A binder for this site had to solve a problem of mixed chemistry. The target, an outer membrane protein beta-barrel domain-containing protein from Sphingobacterium, presented a greasy helix and a sheet whose hydrophobic face gave way to polar and charged groups. Nonpolar surface needed covering without leaving those groups short of partners. The structures and all effects on binding described here were computed predictions, not measurements.

Target sequence: MKYFFSALLLVFAAQLFAQQKTNQTKHLPFETIYFAGVQFNNASNLNRILKDYDSGKVPGFGWNAGAGLAYRIKQTLIGVNFSLSTSSKNDNTMNTGDFTVYVSTNAIHTGRLIFSPQLGVGTQSATFTVQKKNLNGKFEDFLTTQSNQTKLEHDAAIVDLSVTLKTSNSERTSFRPECRIGYKSSIAQNEWKVVNAAVSNVTKDRLGHFYVQLAWGIGR

Starting binder sequence: MLEQIRRNVREARRLARKGGEKGIAAAHFILYYAAYLFVKHLMRHDDDSDEVREILREIVDVQRELA

The miniprotein met the target mainly through its second helix. Each design was compared with the reference, the best sequence up to that point.

## Design 1: positions 21, 36, 47 and 63

Four substitutions came together: glutamate 21 to aspartate, tyrosine 36 to isoleucine, aspartate 47 to glutamate and glutamine 63 to histidine. In helix 2, Tyr36 had covered the target's Phe82, Phe99 and neighbours while hydrogen bonding to Ser125. Loop residue Glu21 had touched the target's Leu28, and Gln63 in helix 3 its Ala14; loop residue Asp47 had no steady partner.

The design ranked far worse, and no reliable complex emerged. Losing the tyrosine's ring and hydroxyl was a plausible cause, though no substitution was isolated.

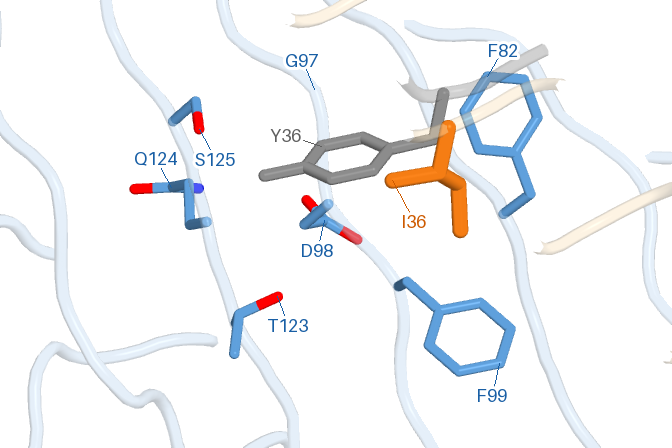
Tyrosine 36 to isoleucine near the target's Phe82, Phe99 and Ser125, with the old side chain gray, the new one orange and target residues blue. Here and below, any dashes link polar atoms that lie close in one sampled model; the text follows the consensus of the predictions, so the two can differ.

## Design 2: position 44

In helix 2, arginine 44 to glutamate reversed a charge. Arg44 had formed salt bridges with the target's Glu153 and Asp155, and hydrogen bonds to Thr127 and the backbone of Ala126 and His154.

This ranked far worse. Glu44 hydrogen bonded to the target's Ser125, while the binder's Tyr36 lost that bond. The new carboxylate also sat close to both target acids, so repulsion probably replaced attraction.

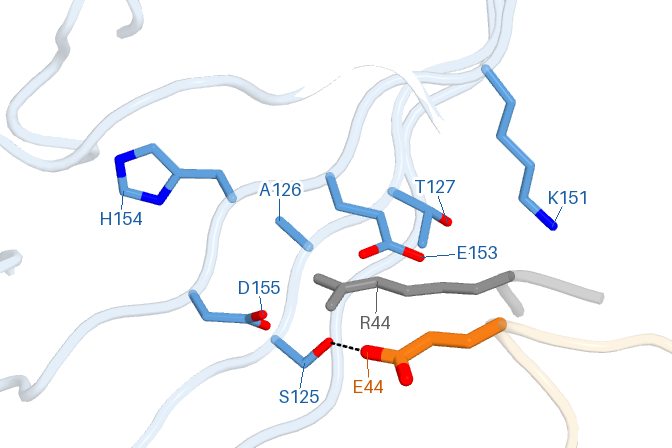
Arginine 44 to glutamate beside the target's Glu153 and Asp155.

## Design 3: position 65

Glutamate 65 to glutamine neutralized a helix 3 residue that had no consistent target contact.

The ranking was essentially unchanged, and the reference stayed. Gln65 found no partner either, suggesting that this charge mattered little to the interface.

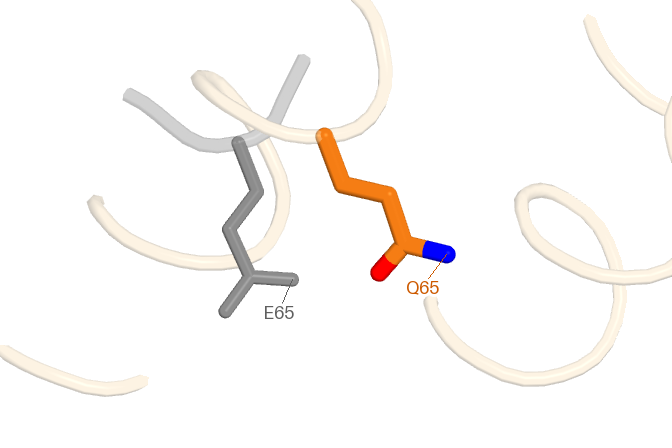
Glutamate 65 to glutamine, with no target residue near enough to draw.

## Design 4: position 29

Phenylalanine 29 to leucine removed a helix 2 ring that had rested on the target's Val80, Phe99 and Val101.

The design ranked about level with the reference and was not kept. Leu29 touched only Val80, so the ring's wider reach appeared dispensable.

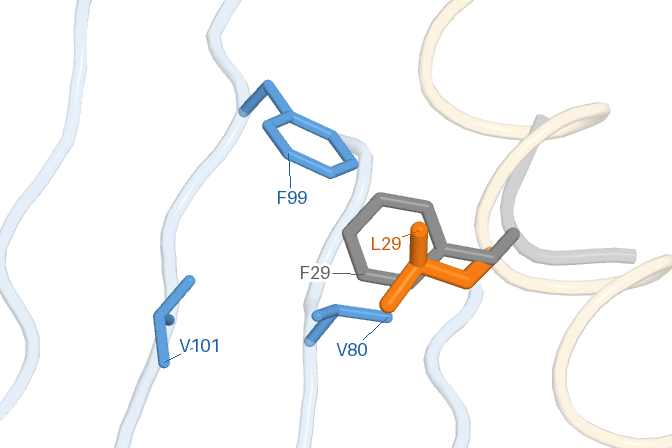
Phenylalanine 29 to leucine near the target's Val80, Phe99 and Val101.

## Design 5: positions 32, 43, 44 and 47

The substitutions were tyrosine 32 to asparagine, methionine 43 to isoleucine, arginine 44 to proline and aspartate 47 to proline. Along helix 2, Tyr32 had lain against the target's Gln15, Ala67, Gly68 and Phe99, Met43 against Asn95, Thr96 and Ser125, and Arg44 against the acidic pair. The binder's Asp47 had no lasting contact.

Together they ranked far worse, leaving the binder without a dependable placement. Lost aromatic packing, lost salt bridges and a helix-breaking proline could each have contributed.

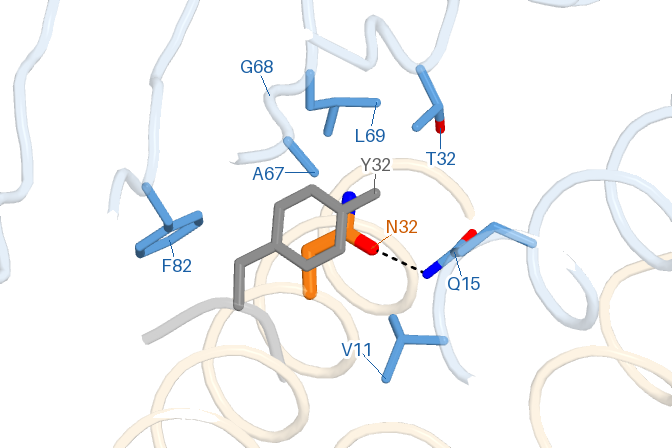
Tyrosine 32 to asparagine near the target's Gln15, Ala67 and Gly68.

## Design 6: position 29

Phenylalanine 29 to isoleucine put a beta-branched side chain where the ring had met the target's Val80, Phe99 and Val101.

It ranked better and became the reference. Like leucine, Ile29 touched only Val80, so the contacts did not explain the gain. Its shape may simply have fitted more comfortably.

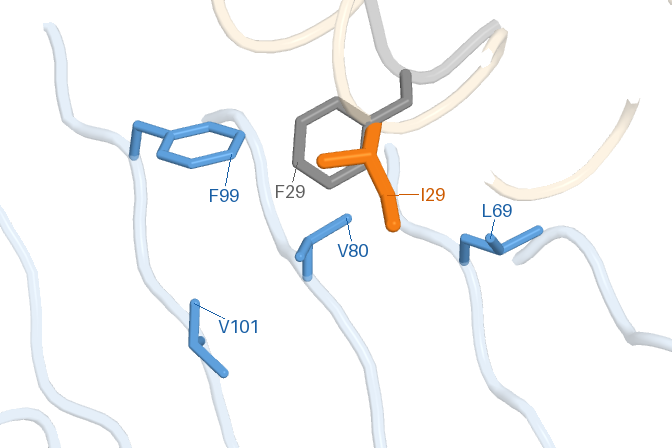
Isoleucine in place of phenylalanine 29, near the target's Leu69, Val80, Phe99 and Val101.

## Design 7: position 36

Tyrosine 36 to glutamate replaced the ring that had spanned the target's Phe82, Gly97 to Phe99 and Thr123, with its hydroxyl bonded to Ser125.

A worse ranking followed. Glu36 kept the hydrogen bond and much of the packing but no longer reached Thr123. A carboxylate probably made a poor cover for the target's phenylalanines, since burying a charge means stripping away its water.

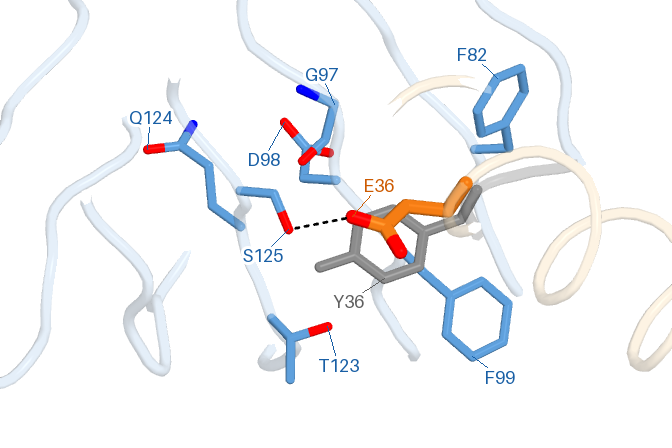
Tyrosine 36 to glutamate among the target's Phe82, Phe99, Thr123 and Ser125.

## Design 8: position 38

Phenylalanine 38 to tyrosine added a hydroxyl to a helix 2 ring that had no regular contact with the target.

The design ranked neither better nor worse and was set aside. Tyr38 also stayed unengaged, so its hydroxyl apparently had nothing to offer.

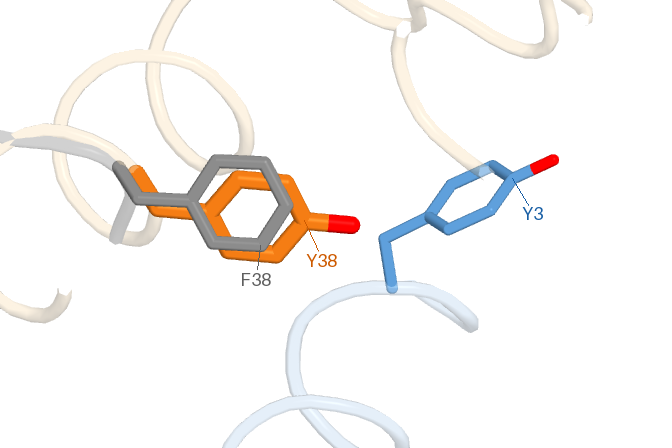
Phenylalanine 38 to tyrosine near the target's Tyr3.

## Design 9: positions 25, 28, 39 and 42

Helix 2 received alanine 25 to proline, histidine 28 to leucine, valine 39 to serine and leucine 42 to valine. Ala25 had touched the target's Phe30, His28 its Phe30 and Leu69, and Val39 its Phe82 and Leu84. Leu42 had only grazed its Met1 and Phe4.

The combination ranked better, and all four were carried forward. Pro25 added the target's Tyr71 to Phe30, and Val42 settled on Phe4, while Leu28 and Ser39 made only faint contacts. Proline is often tolerated near a helix's start, and smaller residues at 39 and 42 may have eased the fit, but credit could not be divided.

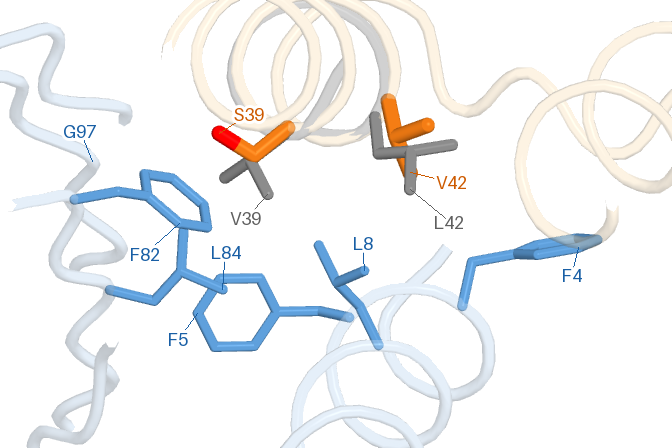
Valine 39 to serine and leucine 42 to valine near the target's Phe4, Phe82 and Leu84.

## Design 10: position 46

Aspartate 46 to serine altered the loop after helix 2, where Asp46 had touched the target's Met1 and formed a salt bridge with Lys151.

This design ranked better and took over as the reference. Ser46 held no steady contact, but the binder shifted, bringing its Ile24 onto the target's Ala18 and its Leu28 onto Ala14 and Gln15. Some packing by the binder's Met43 and Val60 was lost. Releasing the salt bridge may have allowed a better overall seating against the target's helix.

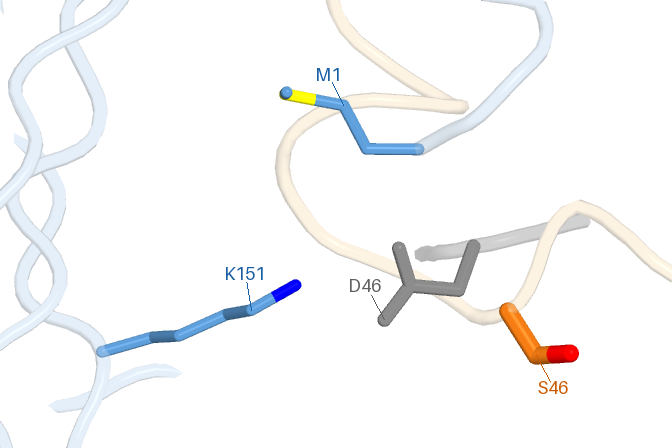
Aspartate 46 to serine near the target's Met1 and Lys151.

## Design 11: positions 33, 40, 60 and 67

This design combined tyrosine 33 to lysine, lysine 40 to phenylalanine, valine 60 to asparagine and alanine 67 to glycine. In helix 2, Tyr33 had touched the target's Phe99, and Lys40 had touched Ser125 and paired with Asp155. Val60 in helix 3 had met the target's Leu10, and the terminal Ala67 its Phe17.

It ranked far worse, with no trustworthy binding arrangement. Polar groups replaced hydrophobic partners while a ring replaced a paired charge, and any of these mismatches might have been responsible.

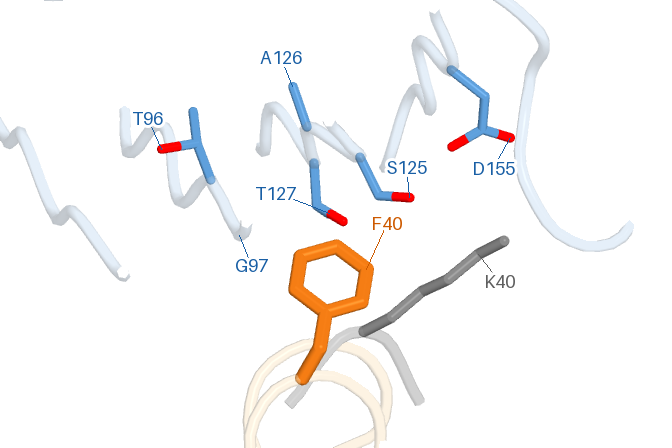
Lysine 40 to phenylalanine near the target's Ser125 and Asp155.

## Design 12: position 35

Alanine 35 to phenylalanine enlarged a helix 2 residue that had nestled against the target's Ala7 and Phe82.

The larger residue ranked worse. Phe35 touched the target's Val11 and Phe82, but the binder's Ile24 and Leu28 lost their packing on Ala18, Ala14 and Gln15. The ring likely needed more room than this position offered.

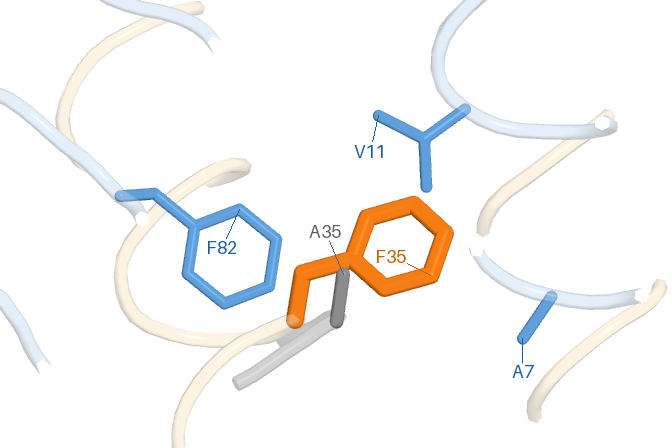
Alanine 35 to phenylalanine among the target's Ala7, Val11 and Phe82.

## Design 13: position 21

Glutamate 21 to glutamine removed the charge from a loop residue that had only brushed the target's Pro29 and Tyr71.

The result ranked worse. Gln21 skimmed the target's Leu28, while the binder's Ile24, Pro25 and Leu28 lost contact with Ala18, Tyr71 and Ala14, respectively. The glutamate's own faint contacts did not account for this, so its role may have been indirect.

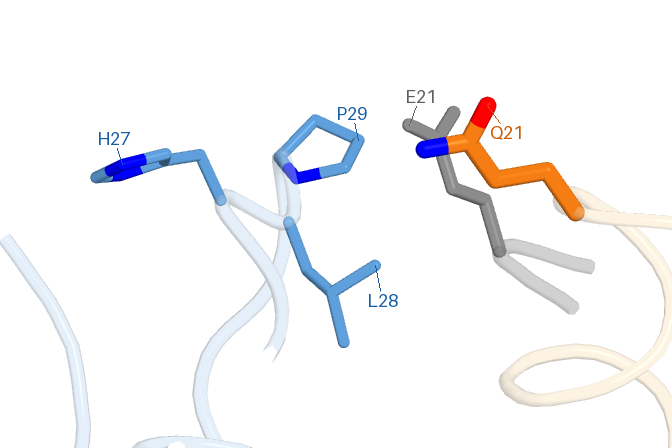
Glutamate 21 to glutamine near the target's His27, Leu28 and Pro29.

## Design 14: positions 21, 38, 42 and 48

Glutamate 21 to leucine accompanied phenylalanine 38 to valine, valine 42 to glycine and aspartate 48 to glutamine. In this reference, the binder's Phe38 had packed against the target's Tyr3 and Ala7, and Val42 against Phe4. Loop residues Glu21 and Asp48 had lightly touched the target, the former at Pro29 and Tyr71, the latter at Lys2.

The set ranked worse. Leu21 rested on the target's Pro29, but the other three new residues had no stable partners, and the binder moved. Reduced hydrophobic cover of the target's helix was one possible cause among several.

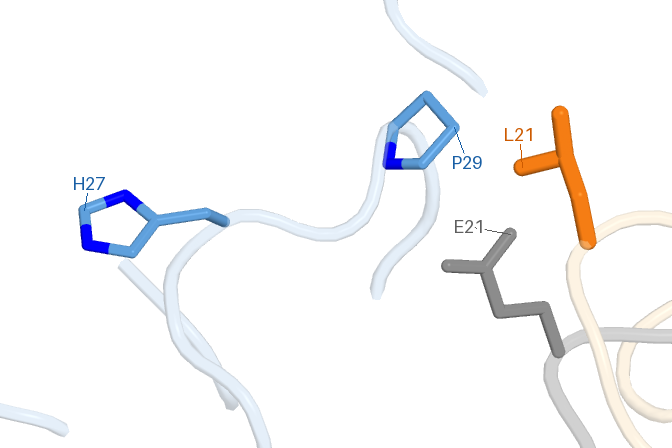
Glutamate 21 to leucine near the target's His27 and Pro29.

## Design 15: position 21

Glutamate 21 to valine placed a small hydrophobic group in the loop, where glutamate had lain at the fringe of the target's Pro29 and Tyr71.

Valine ranked worse than glutamate. It packed on Pro29, yet the binder's Ile24 and Leu28 lost contacts with the target's helix. Since even charge-preserving aspartate had appeared only in a mixed design, it remained unclear whether glutamate's charge or its shape mattered.

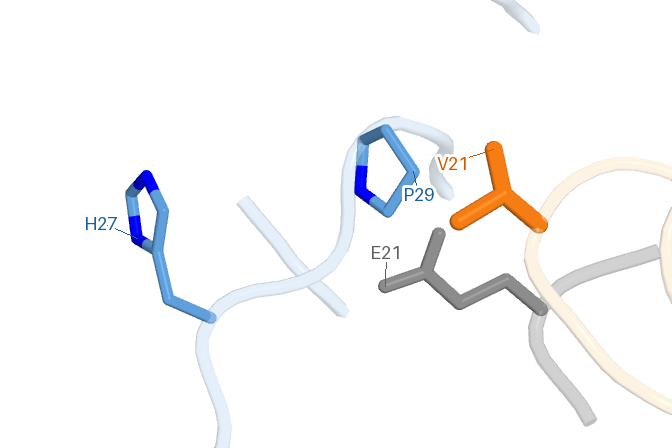
Glutamate 21 to valine beside the target's His27 and Pro29.

## Design 16: positions 39, 43, 44 and 60

The substitutions were serine 39 to leucine, methionine 43 to glutamine, arginine 44 to histidine and valine 60 to isoleucine. Ser39 had touched the target's Leu84 and hydrogen bonded to the Phe4 backbone, and Met43 had covered its Phe4, Asn95 and Ser125 to Thr127. Arg44 had bridged the target's Glu153 and Asp155, and Val60 had touched its Leu10.

Against the reference, this ranked worse. Leu39 met the target's Phe5 and Leu8, and Ile60 its Val11. Gln43 hydrogen bonded to the target's Asn95 and His44 to Glu153, but the arginine's salt bridges were gone. Shorter and mostly neutral, histidine probably suited the acids less well, although its effect was not isolated.

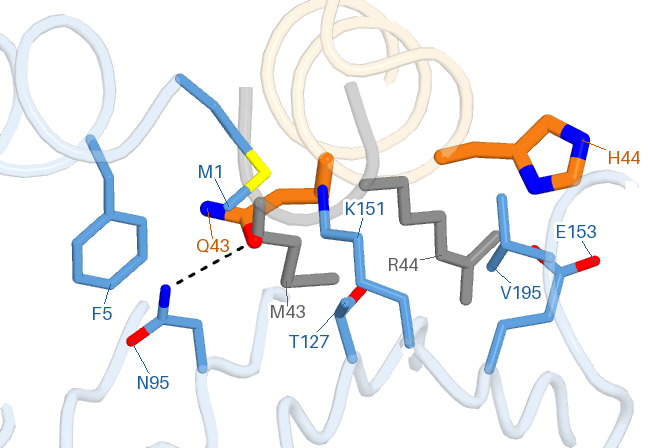
Methionine 43 to glutamine and arginine 44 to histidine near the target's Asn95, Thr127 and Glu153.

## What the predictions favored

Design 10 was the best overall, ranking far better than the start, with a confidently predicted interface. It carried Pro25, Leu28, Ile29, Ser39, Val42 and Ser46.

Final binder sequence: MLEQIRRNVREARRLARKGGEKGIPAALIILYYAAYLFSKHVMRHSDDSDEVREILREIVDVQRELA

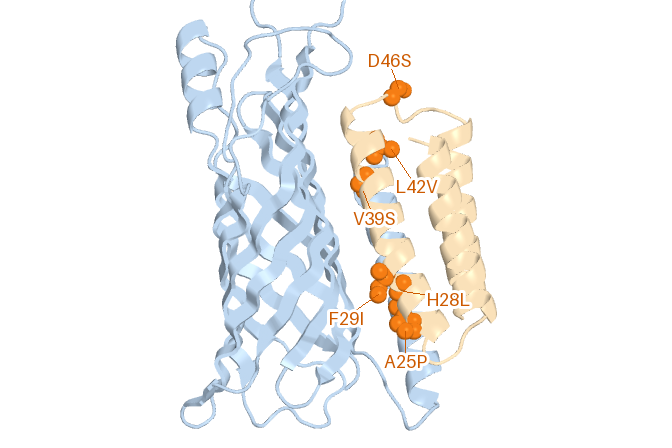
The whole final complex, with the target pale blue, the binder pale orange and side chains that differ from the start as orange spheres.

Helix 2 carried the modelled interface. The predictions favored Tyr36 over the target's Phe82 and Phe99, hydrogen bonding to Thr123 and Ser125, and Arg44 facing Glu153 and Asp155. The binder's Tyr32, Tyr33, Lys40 and Met43 also made contacts worth preserving, though they were changed only in groups.

Elsewhere on the binder, the predictions favored isoleucine at 29, a small residue at 35, serine at 46 and glutamate at 21. Pro25, Leu28, Ser39 and Val42 were supported as a set. Nonpolar residues at 24, 28, 38 and 42 and along helix 3 covered the target's greasy helix.

The clearest things to avoid were an acid at binder position 44 or 36, bulk at 35, and local gains in packing that drew positions 24 and 28 away from the target's helix.